# Designing a minibinder for an AraC family ligand binding domain-containing protein from Burkholderiales

Target sequence: MPVYSPTAVEDPDTVVWPVVGMAIDTREHASDWHAHRRTQLLYQVEGGVTLYLADRVGQLAPLQAAWLPAGCVHRTAMHGTFAYRSLYFDVSVYPDLPREPRILDVNPLLREMIVRITHWPSDRALDAPRARLVGALLDELAAAPTAPLHLPMPRDRRLAPIARELLENPGCPLSIDDW

Starting binder: SKEAMVRQLELGRARRKQMVRDVLDDFRARADEGSEDDMEALRELERQAANLFKMIDLVIDEEIARARQ

Structure prediction before any mutation:
């Protein structure tokens, strides 16, 4: 049973059900840096999302989703008016999920499955019809075209500290002498 | 205030971009134009710097958008 509530789940790792959905419509965003034991599919229905990983930064284009494997440290920032939909999968129930972060192109069928599953009531077991829909979703995700996250962290020893400081403390007004 | 936060973010953008330019300028001053290895290292450094300029803009633009909400 997917268990989800648009307003109730702060930590997907505290839910016992195999799939947890979250649906949020807001002008405010984002997450702080975090990780969770569940694999996350993050989809924007509307608006822009910037995704920050330890080793790269990427933007989700319209009709794209981010795949964030279990344990992947990440932060998201959303701007403007946006509609945010996420699914969180228990990897012990779904052991064959991809283990690398990726961007997926979301076709109309995949979009509608994501939207529907993220709005399922959070108080119900995953019955057979819902389990079949989750299975179909996972099949469509496996077939979805992927795109790389395209702004890698610099490896150069002089540039890397600038990038790390930027990602760790973007609002810092201090000079480089303060690092 | 929102305006003060945006001004600080823009200053942070400019400072970080200058730090990247300083790294590039320092390497260019030391690179031997007759050395194939030096010129390849410079091209790679320039590629990484270009990506970092984009990253600075992307991150700071997001912080400004957040500050105005």
């Amino acid at each position: 049973m997917p268990v989800y509530s648009p307003t109730a789940v702060e930590d997907p790792d505290t839910v016992v059900w195999p799939v947890v959905g979250m649906a949020i419509d807001t002008r405010e965003h984002a997450s702080d840096w975090h990780a969770h034991r569940r694999t996350q599919l993050l989809y924007q229905v509307e608006g822009g999302v910037t995704l920050y990983l330890a080793d790269r930064v990427g933007q989700l284009a319209p009709l794209q989703a981010a795949w964030l494997p279990a344990g992947c440290v990440h932060r998201t920032a959303m701007h403007g008016t946006f509609a945010y939909r996420s699914l969180y999968f228990d990897v012990s129930v779904y052991p064959d999920l991809p283990r690398e972060p990726r961007i997926l192109d979301v076709n109309p069928l995949l979009r509608e499955m994501i939207v529907r599953i993220t709005h399922w009531p959070s108080d119900r077991a995953l019955d057979a019809p819902r389990a079949r829909l989750v299975g179909a979703l996972l099949d469509e995700l496996a077939a979805a075209p992927t795109a790389p996250l395209h702004l890698p962290m610099p490896r150069d020893r002089r540039l890397a500290p600038i990038a790390r400081e930027l990602l760790e403390n973007p609002g810092c007004p201090l000079s480089i002498d303060d690092w | 205030s929102k305006e003060a936060m945006v001004r600080q973010l823009e200053l942070g953008r400019a400072r970080r971009k200058q730090m990247v330019r300083d790294v590039l300028d320092d390497f260019r001053a030391r690179a031997d134009e007759g050395s194939e290895d030096d010129m390849e290292a410079l091209r790679e450094l320039e590629r990484q710097a270009a990506n970092l300029f984009k990253m600075i803009d992307l991150v700071i633009d997001e912080e400004i958008a957040r500050a105005r909400q």

All structures and outcomes here are computed by a model, and none has been measured.

## Trial 1: M55->L

Binder M55, in helix 2, sits against the target's V57, L151, M153 and L166. Changing it to leucine is predicted to improve binding, making this the best design so far. L55 keeps the same partners, so its branched, less flexible side chain probably fits this hydrophobic pocket better.

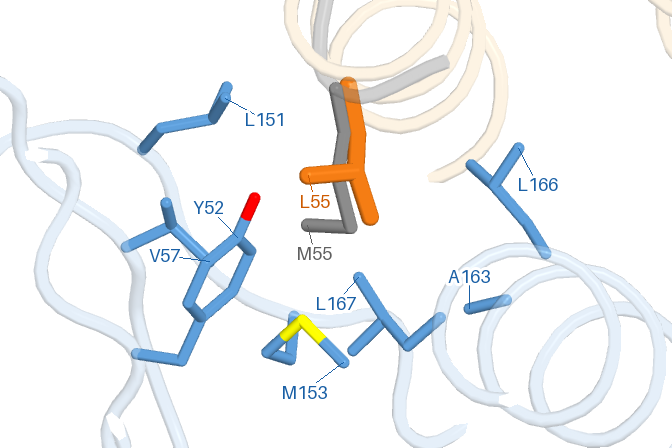
M55->L near target V57, L151, M153 and L166, with the old side chain gray, the new one orange and target residues blue. These views use one predicted model apiece and draw its polar contacts as dashes; the text counts only contacts that most of the models share.

## Trial 2: Q8->N/L45->W/N51->M

Binder Q8 grazes target P173, L45 rests on target D156 and L159, and N51 lies against target L151 and P152. The variant scores far below the best design so far. All three keep their partners and W45 adds a hydrogen bond to D156, but binder V23 and L55 lose hydrophobic contacts. Tryptophan's bulk may be disruptive, though no change is isolated.

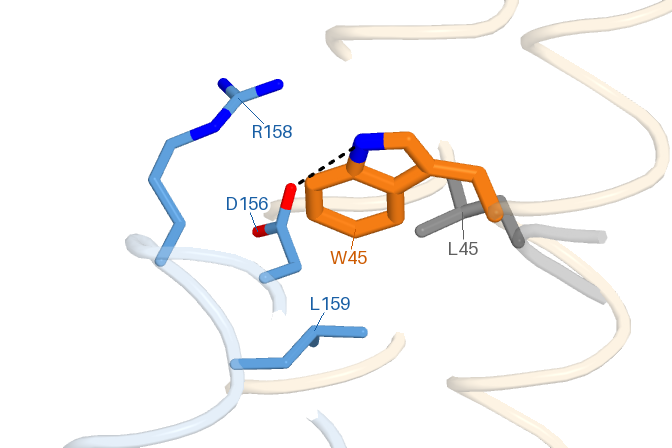
L45->W beside target D156, R158 and L159.

## Trial 3: A49->G/K54->E/E62->Q

Binder A49 brushes target L159, K54 leans on target L151, and E62 hydrogen bonds to T50, Y52 and H79 on the target's strands. Together the changes are expected to hurt. Q62 keeps only the bond to T50, and glycine may destabilize helix 2; either could contribute.

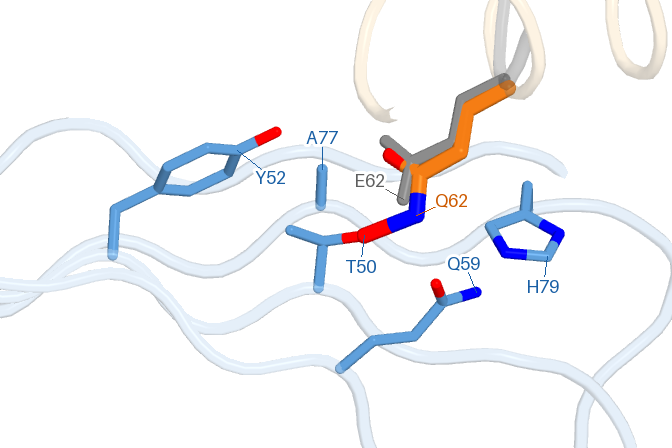
E62->Q facing target T50, Y52 and H79.

## Trial 4: L55->N

Binder L55 occupies the pocket formed by target V57, L151, M153 and L166. Asparagine here is predicted to diminish binding. It hydrogen bonds to the backbone of L151 and P152 but no longer reaches V57 or L166, suggesting that polar bonds cannot make up for lost hydrophobic packing.

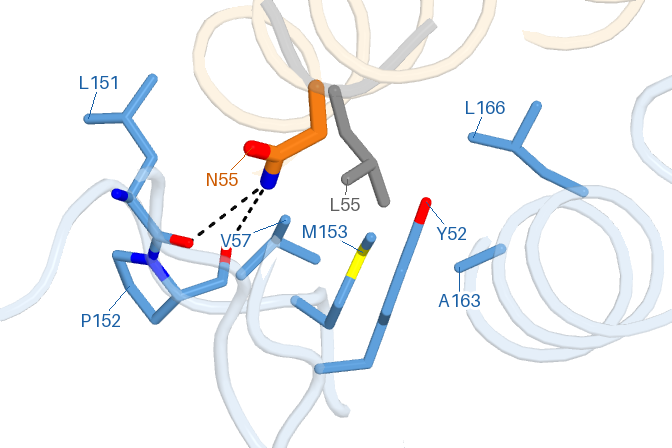
L55->N among target V57, L151, P152, M153 and L166.

## Trial 5: R16->Y

Binder R16, in helix 1, forms a salt bridge with target E165, contacts L166, P170 and L174, and hydrogen bonds to the backbone of N169 and P170. Tyrosine is predicted to boost binding and is carried forward. Y16 lies against E165, L166, P170 and P173 and hydrogen bonds to the backbone of E165 and N169. A ring with a polar tip seems to suit this junction of helix and proline-rich loop better than a charge does.

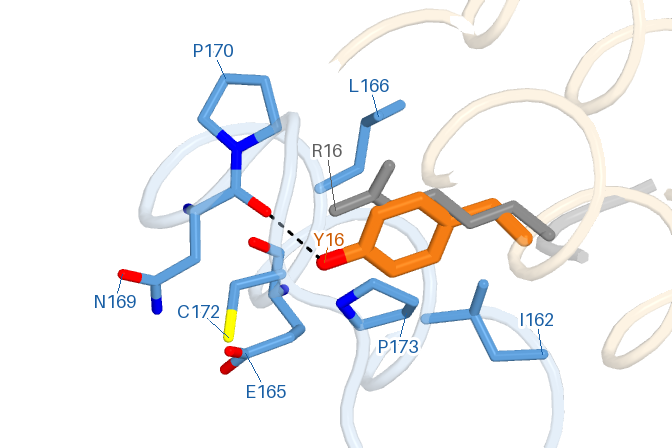
R16->Y beside target E165, L166, N169, P170 and P173.

## Trial 6: R15->K/K54->E/L55->F

Binder R15 contacts target P173, K54 touches target L151, and L55 fills the neighboring pocket. This combination is expected to hurt greatly. K15 leaves P173, while F55 loses L151 and reaches target A163 and L167. The ring may be too large, although the other changes cloud that reading.

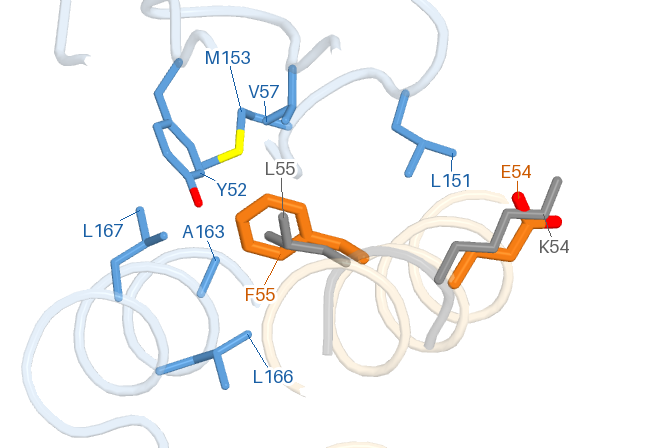
L55->F and K54->E near target V57, L151, M153, A163 and L167.

## Trial 7: G12->A

Binder G12 makes only glancing contact with the target's loop at P170, G171 and P173. Alanine scores about level with the best design so far and is not kept. Its methyl group settles against G171 and P173, apparently adding too little to matter alone.

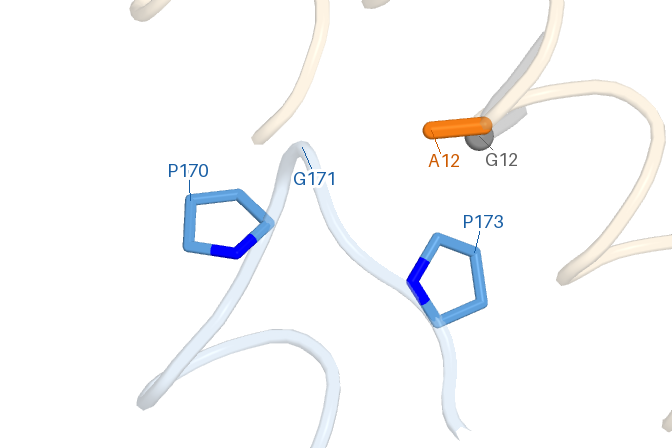
G12->A next to target P170, G171 and P173.

## Trial 8: A49->L

Binder A49 sits just within reach of target L159. Leucine is predicted to impair binding. It still only brushes L159, so the extra bulk gains nothing. Farther along the helix, binder V59 loses target Y52, but the local contacts do not explain the decline.

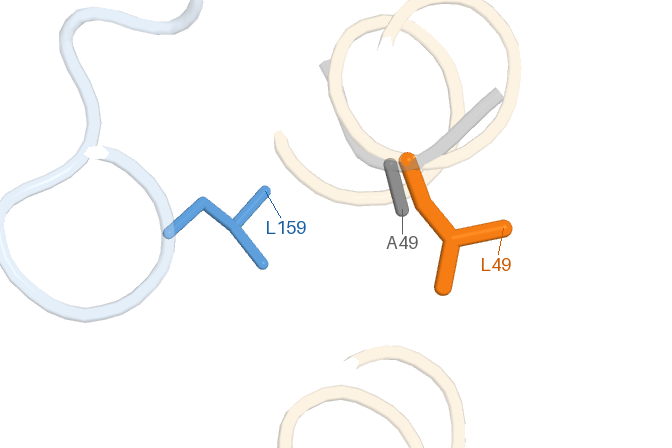
A49->L near target L159.

## Trial 9: G12->A/R30->G/K54->E

Binder G12 skims the target's P170 to P173 loop, R30 sits near the like-charged target R158, and K54 rests on target L151. The variant scores above the best design so far, and all three changes are carried forward. A12 meets G171 and P173, G30 removes a possible repulsion, and E54 keeps L151 while hydrogen bonding to target H150. Since G12->A alone made little difference, the gain probably involves one or both of the charge changes.

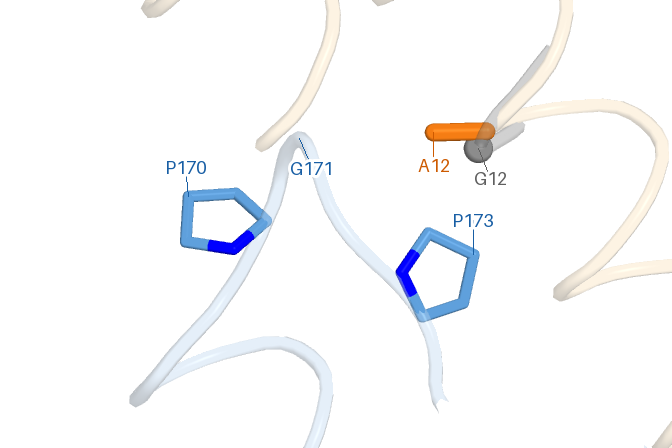
G12->A against target P170, G171 and P173.

## Trial 10: N51->L

Binder N51 lies along the target's loop at L151 and P152. Leucine here is predicted to diminish binding sharply. L51 retains only P152, and binder E54 loses its bond to H150. Despite the nonpolar partners, asparagine's particular shape and polarity may help seat helix 2 against this loop.

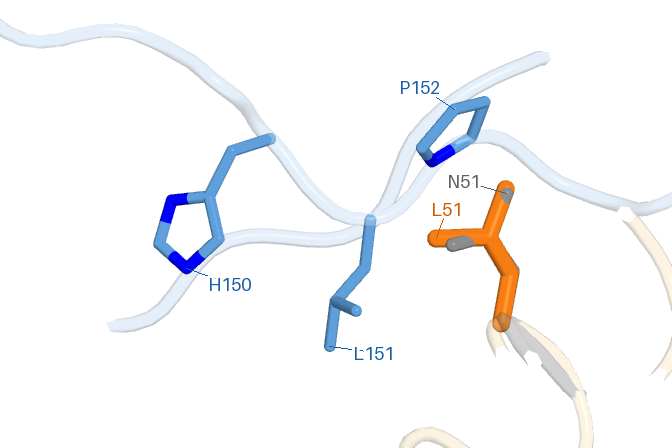
N51->L beside target H150, L151 and P152.

## Trial 11: R15->L/N51->D/E63->L

Binder R15 touches target P173, N51 touches target L151 and P152, and E63 touches target P170. The trio scores far below the best design so far. Each new residue keeps those partners, yet the bond from binder E54 to H150 disappears again, along with packing by binder I60 and E62. Position 51 is a suspect, but the cause cannot be separated out.

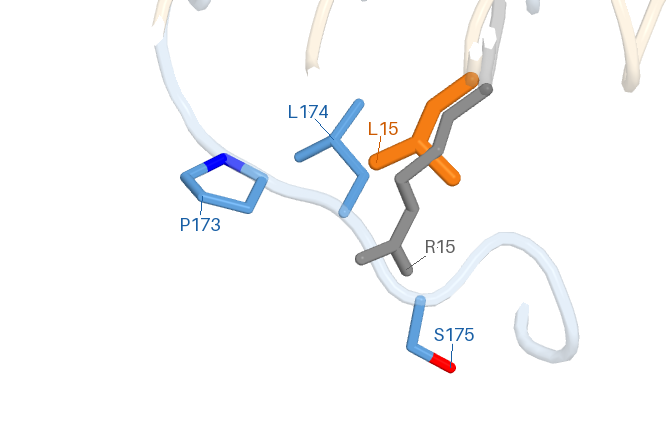
R15->L near target P173, L174 and S175.

## Trial 12: E63->D

Binder E63 rests against target P170. Shortening it to aspartate is expected to make little difference, and E63 stays. D63 preserves both the charge and the contact, so length seems unimportant between these two acids.

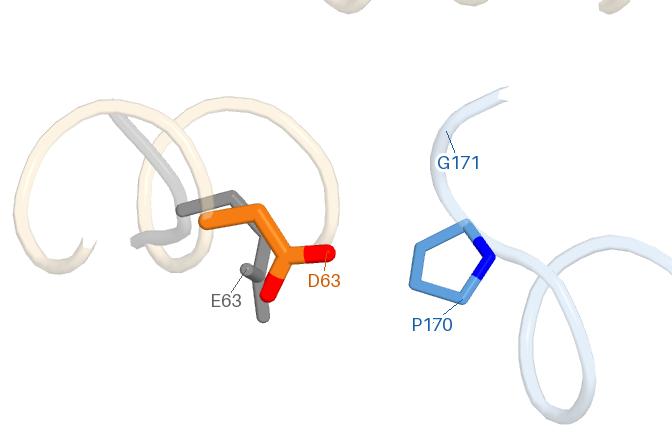
E63->D beside target P170 and G171.

## Trial 13: M19->L/E54->I/L55->K

Binder M19 contacts target I162 and W179, E54 bonds to target H150, and L55 sits in the hydrophobic pocket. These changes are predicted to impair binding severely. L19 keeps its partners, but I54 cannot bond to H150, and K55 touches only target M153. Putting a charge at this nonpolar site is a likely, though unisolated, cause.

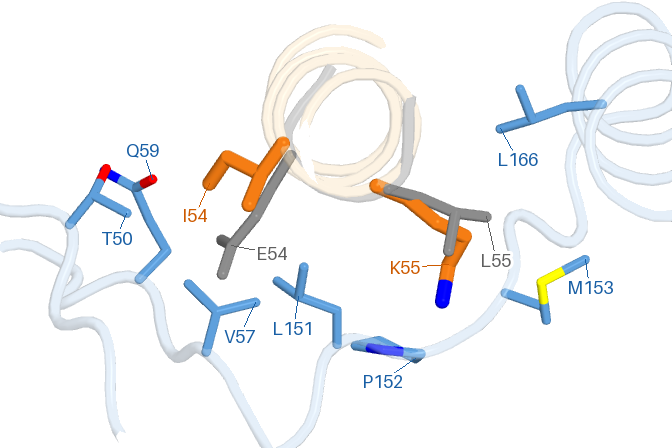
L55->K and E54->I near target V57, Q59, L151 and M153, with the old binder laid onto the new pose.

## Trial 14: R66->K

Binder R66 has slight contact with target A77 and M78. Lysine leaves predicted binding essentially unchanged and is not adopted. K66 merely grazes target E28, suggesting that neither residue contributes much at this edge.

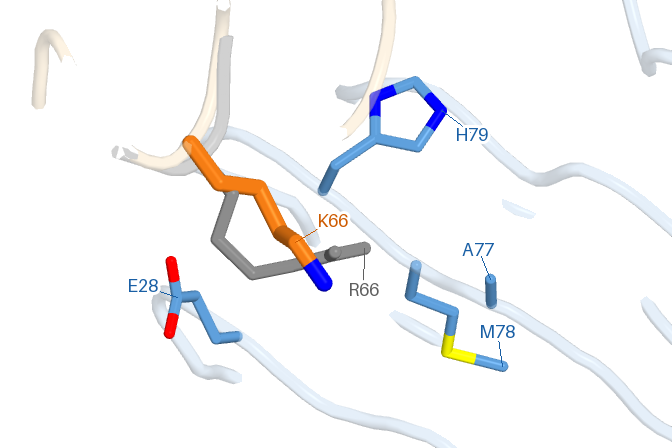
R66->K near target E28, A77 and M78.

## Trial 15: L45->Q/L55->M/Q69->D

Binder L45 covers target D156 and L159, L55 holds the pocket, and the terminal Q69 skims target R27, H79 and G80. The set is expected to hurt considerably. D69 gains a salt bridge with R27 but also approaches the like-charged target E28. Q45 largely withdraws from its partners, and M55 undoes the favorable change of trial 1. Poorer hydrophobic packing plausibly outweighs the new salt bridge.

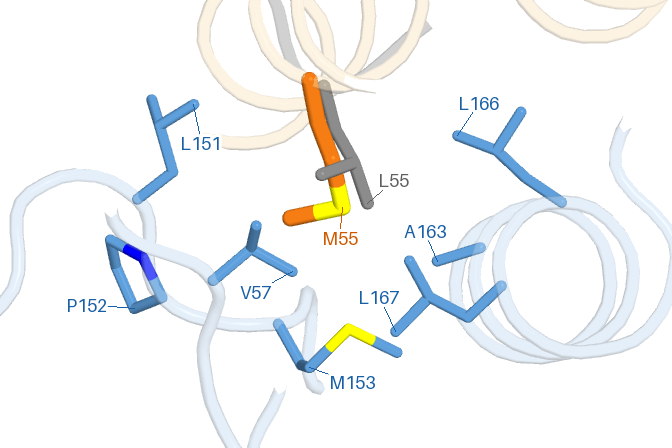
L55->M among target V57, L151, M153 and L166.

## Trial 16: L55->F

Binder L55 contacts target V57, L151, M153 and L166. Phenylalanine, now the sole change, scores far below leucine. F55 reaches target Y52 and L167 but loses L151, while binder E54, V59 and I60 lose contacts with H150, Y52 and P170, respectively. As suspected in trial 6, the ring probably overfills the pocket and unsettles its neighbors.

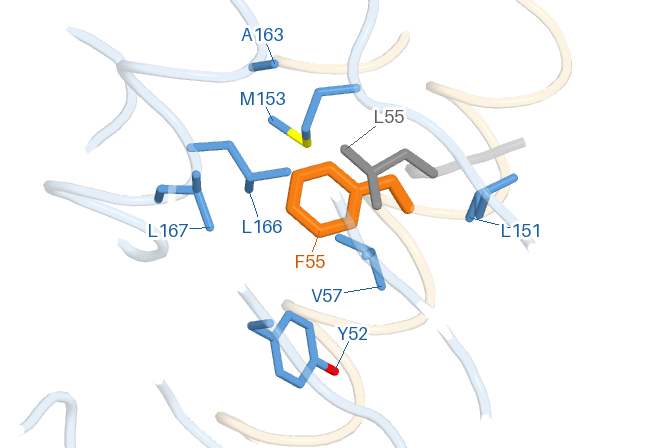
L55->F among target Y52, V57, L151, M153 and L167.

## The final design

The best design overall comes from trial 9 and carries G12->A/R16->Y/R30->G/K54->E/M55->L. It scores far above the starting binder, and its interface is predicted with confidence.

Final sequence: SKEAMVRQLELARARYKQMVRDVLDDFRAGADEGSEDDMEALRELERQAANLFELIDLVIDEEIARARQ

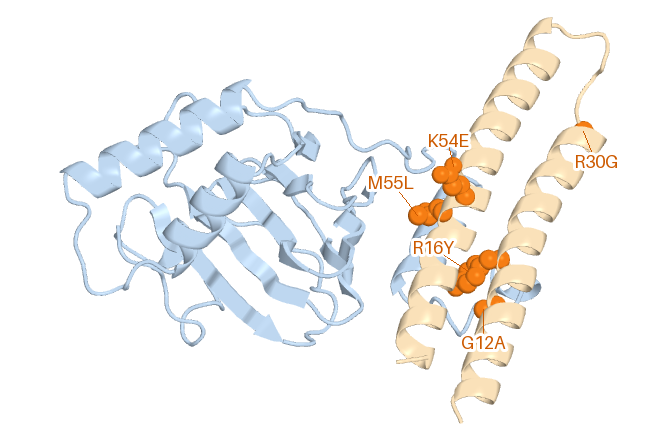
The final complex, with the target pale blue, the binder pale orange and side chains that differ from the start shown as orange spheres.

## What the target wants from a binder

The predictions favor a medium-sized aliphatic residue at binder position 55, facing target V57, L151, M153 and L166. Leucine does best among those tried. They also favor tyrosine over arginine at binder 16, where it combines ring packing with backbone hydrogen bonds, and asparagine at binder 51, against target L151 and P152.

Binder M19, V20, V23, L45, L52, I56, V59 and I60 form a nonpolar face over the target's helical L159, I162, A163 and L166, though none was tested alone. Support for the polar rim comes only from combined changes: glutamate at binder 54 for target H150, glutamate at binder 62 for target T50 and Y52, and no positive charge at binder 30 near target R158. Binder positions 12, 63 and 66 tolerate conservative swaps.

The predictions argue against phenylalanine or polar side chains at binder 55, leucine at 49 or 51, and trading hydrophobic packing for an extra hydrogen bond or salt bridge.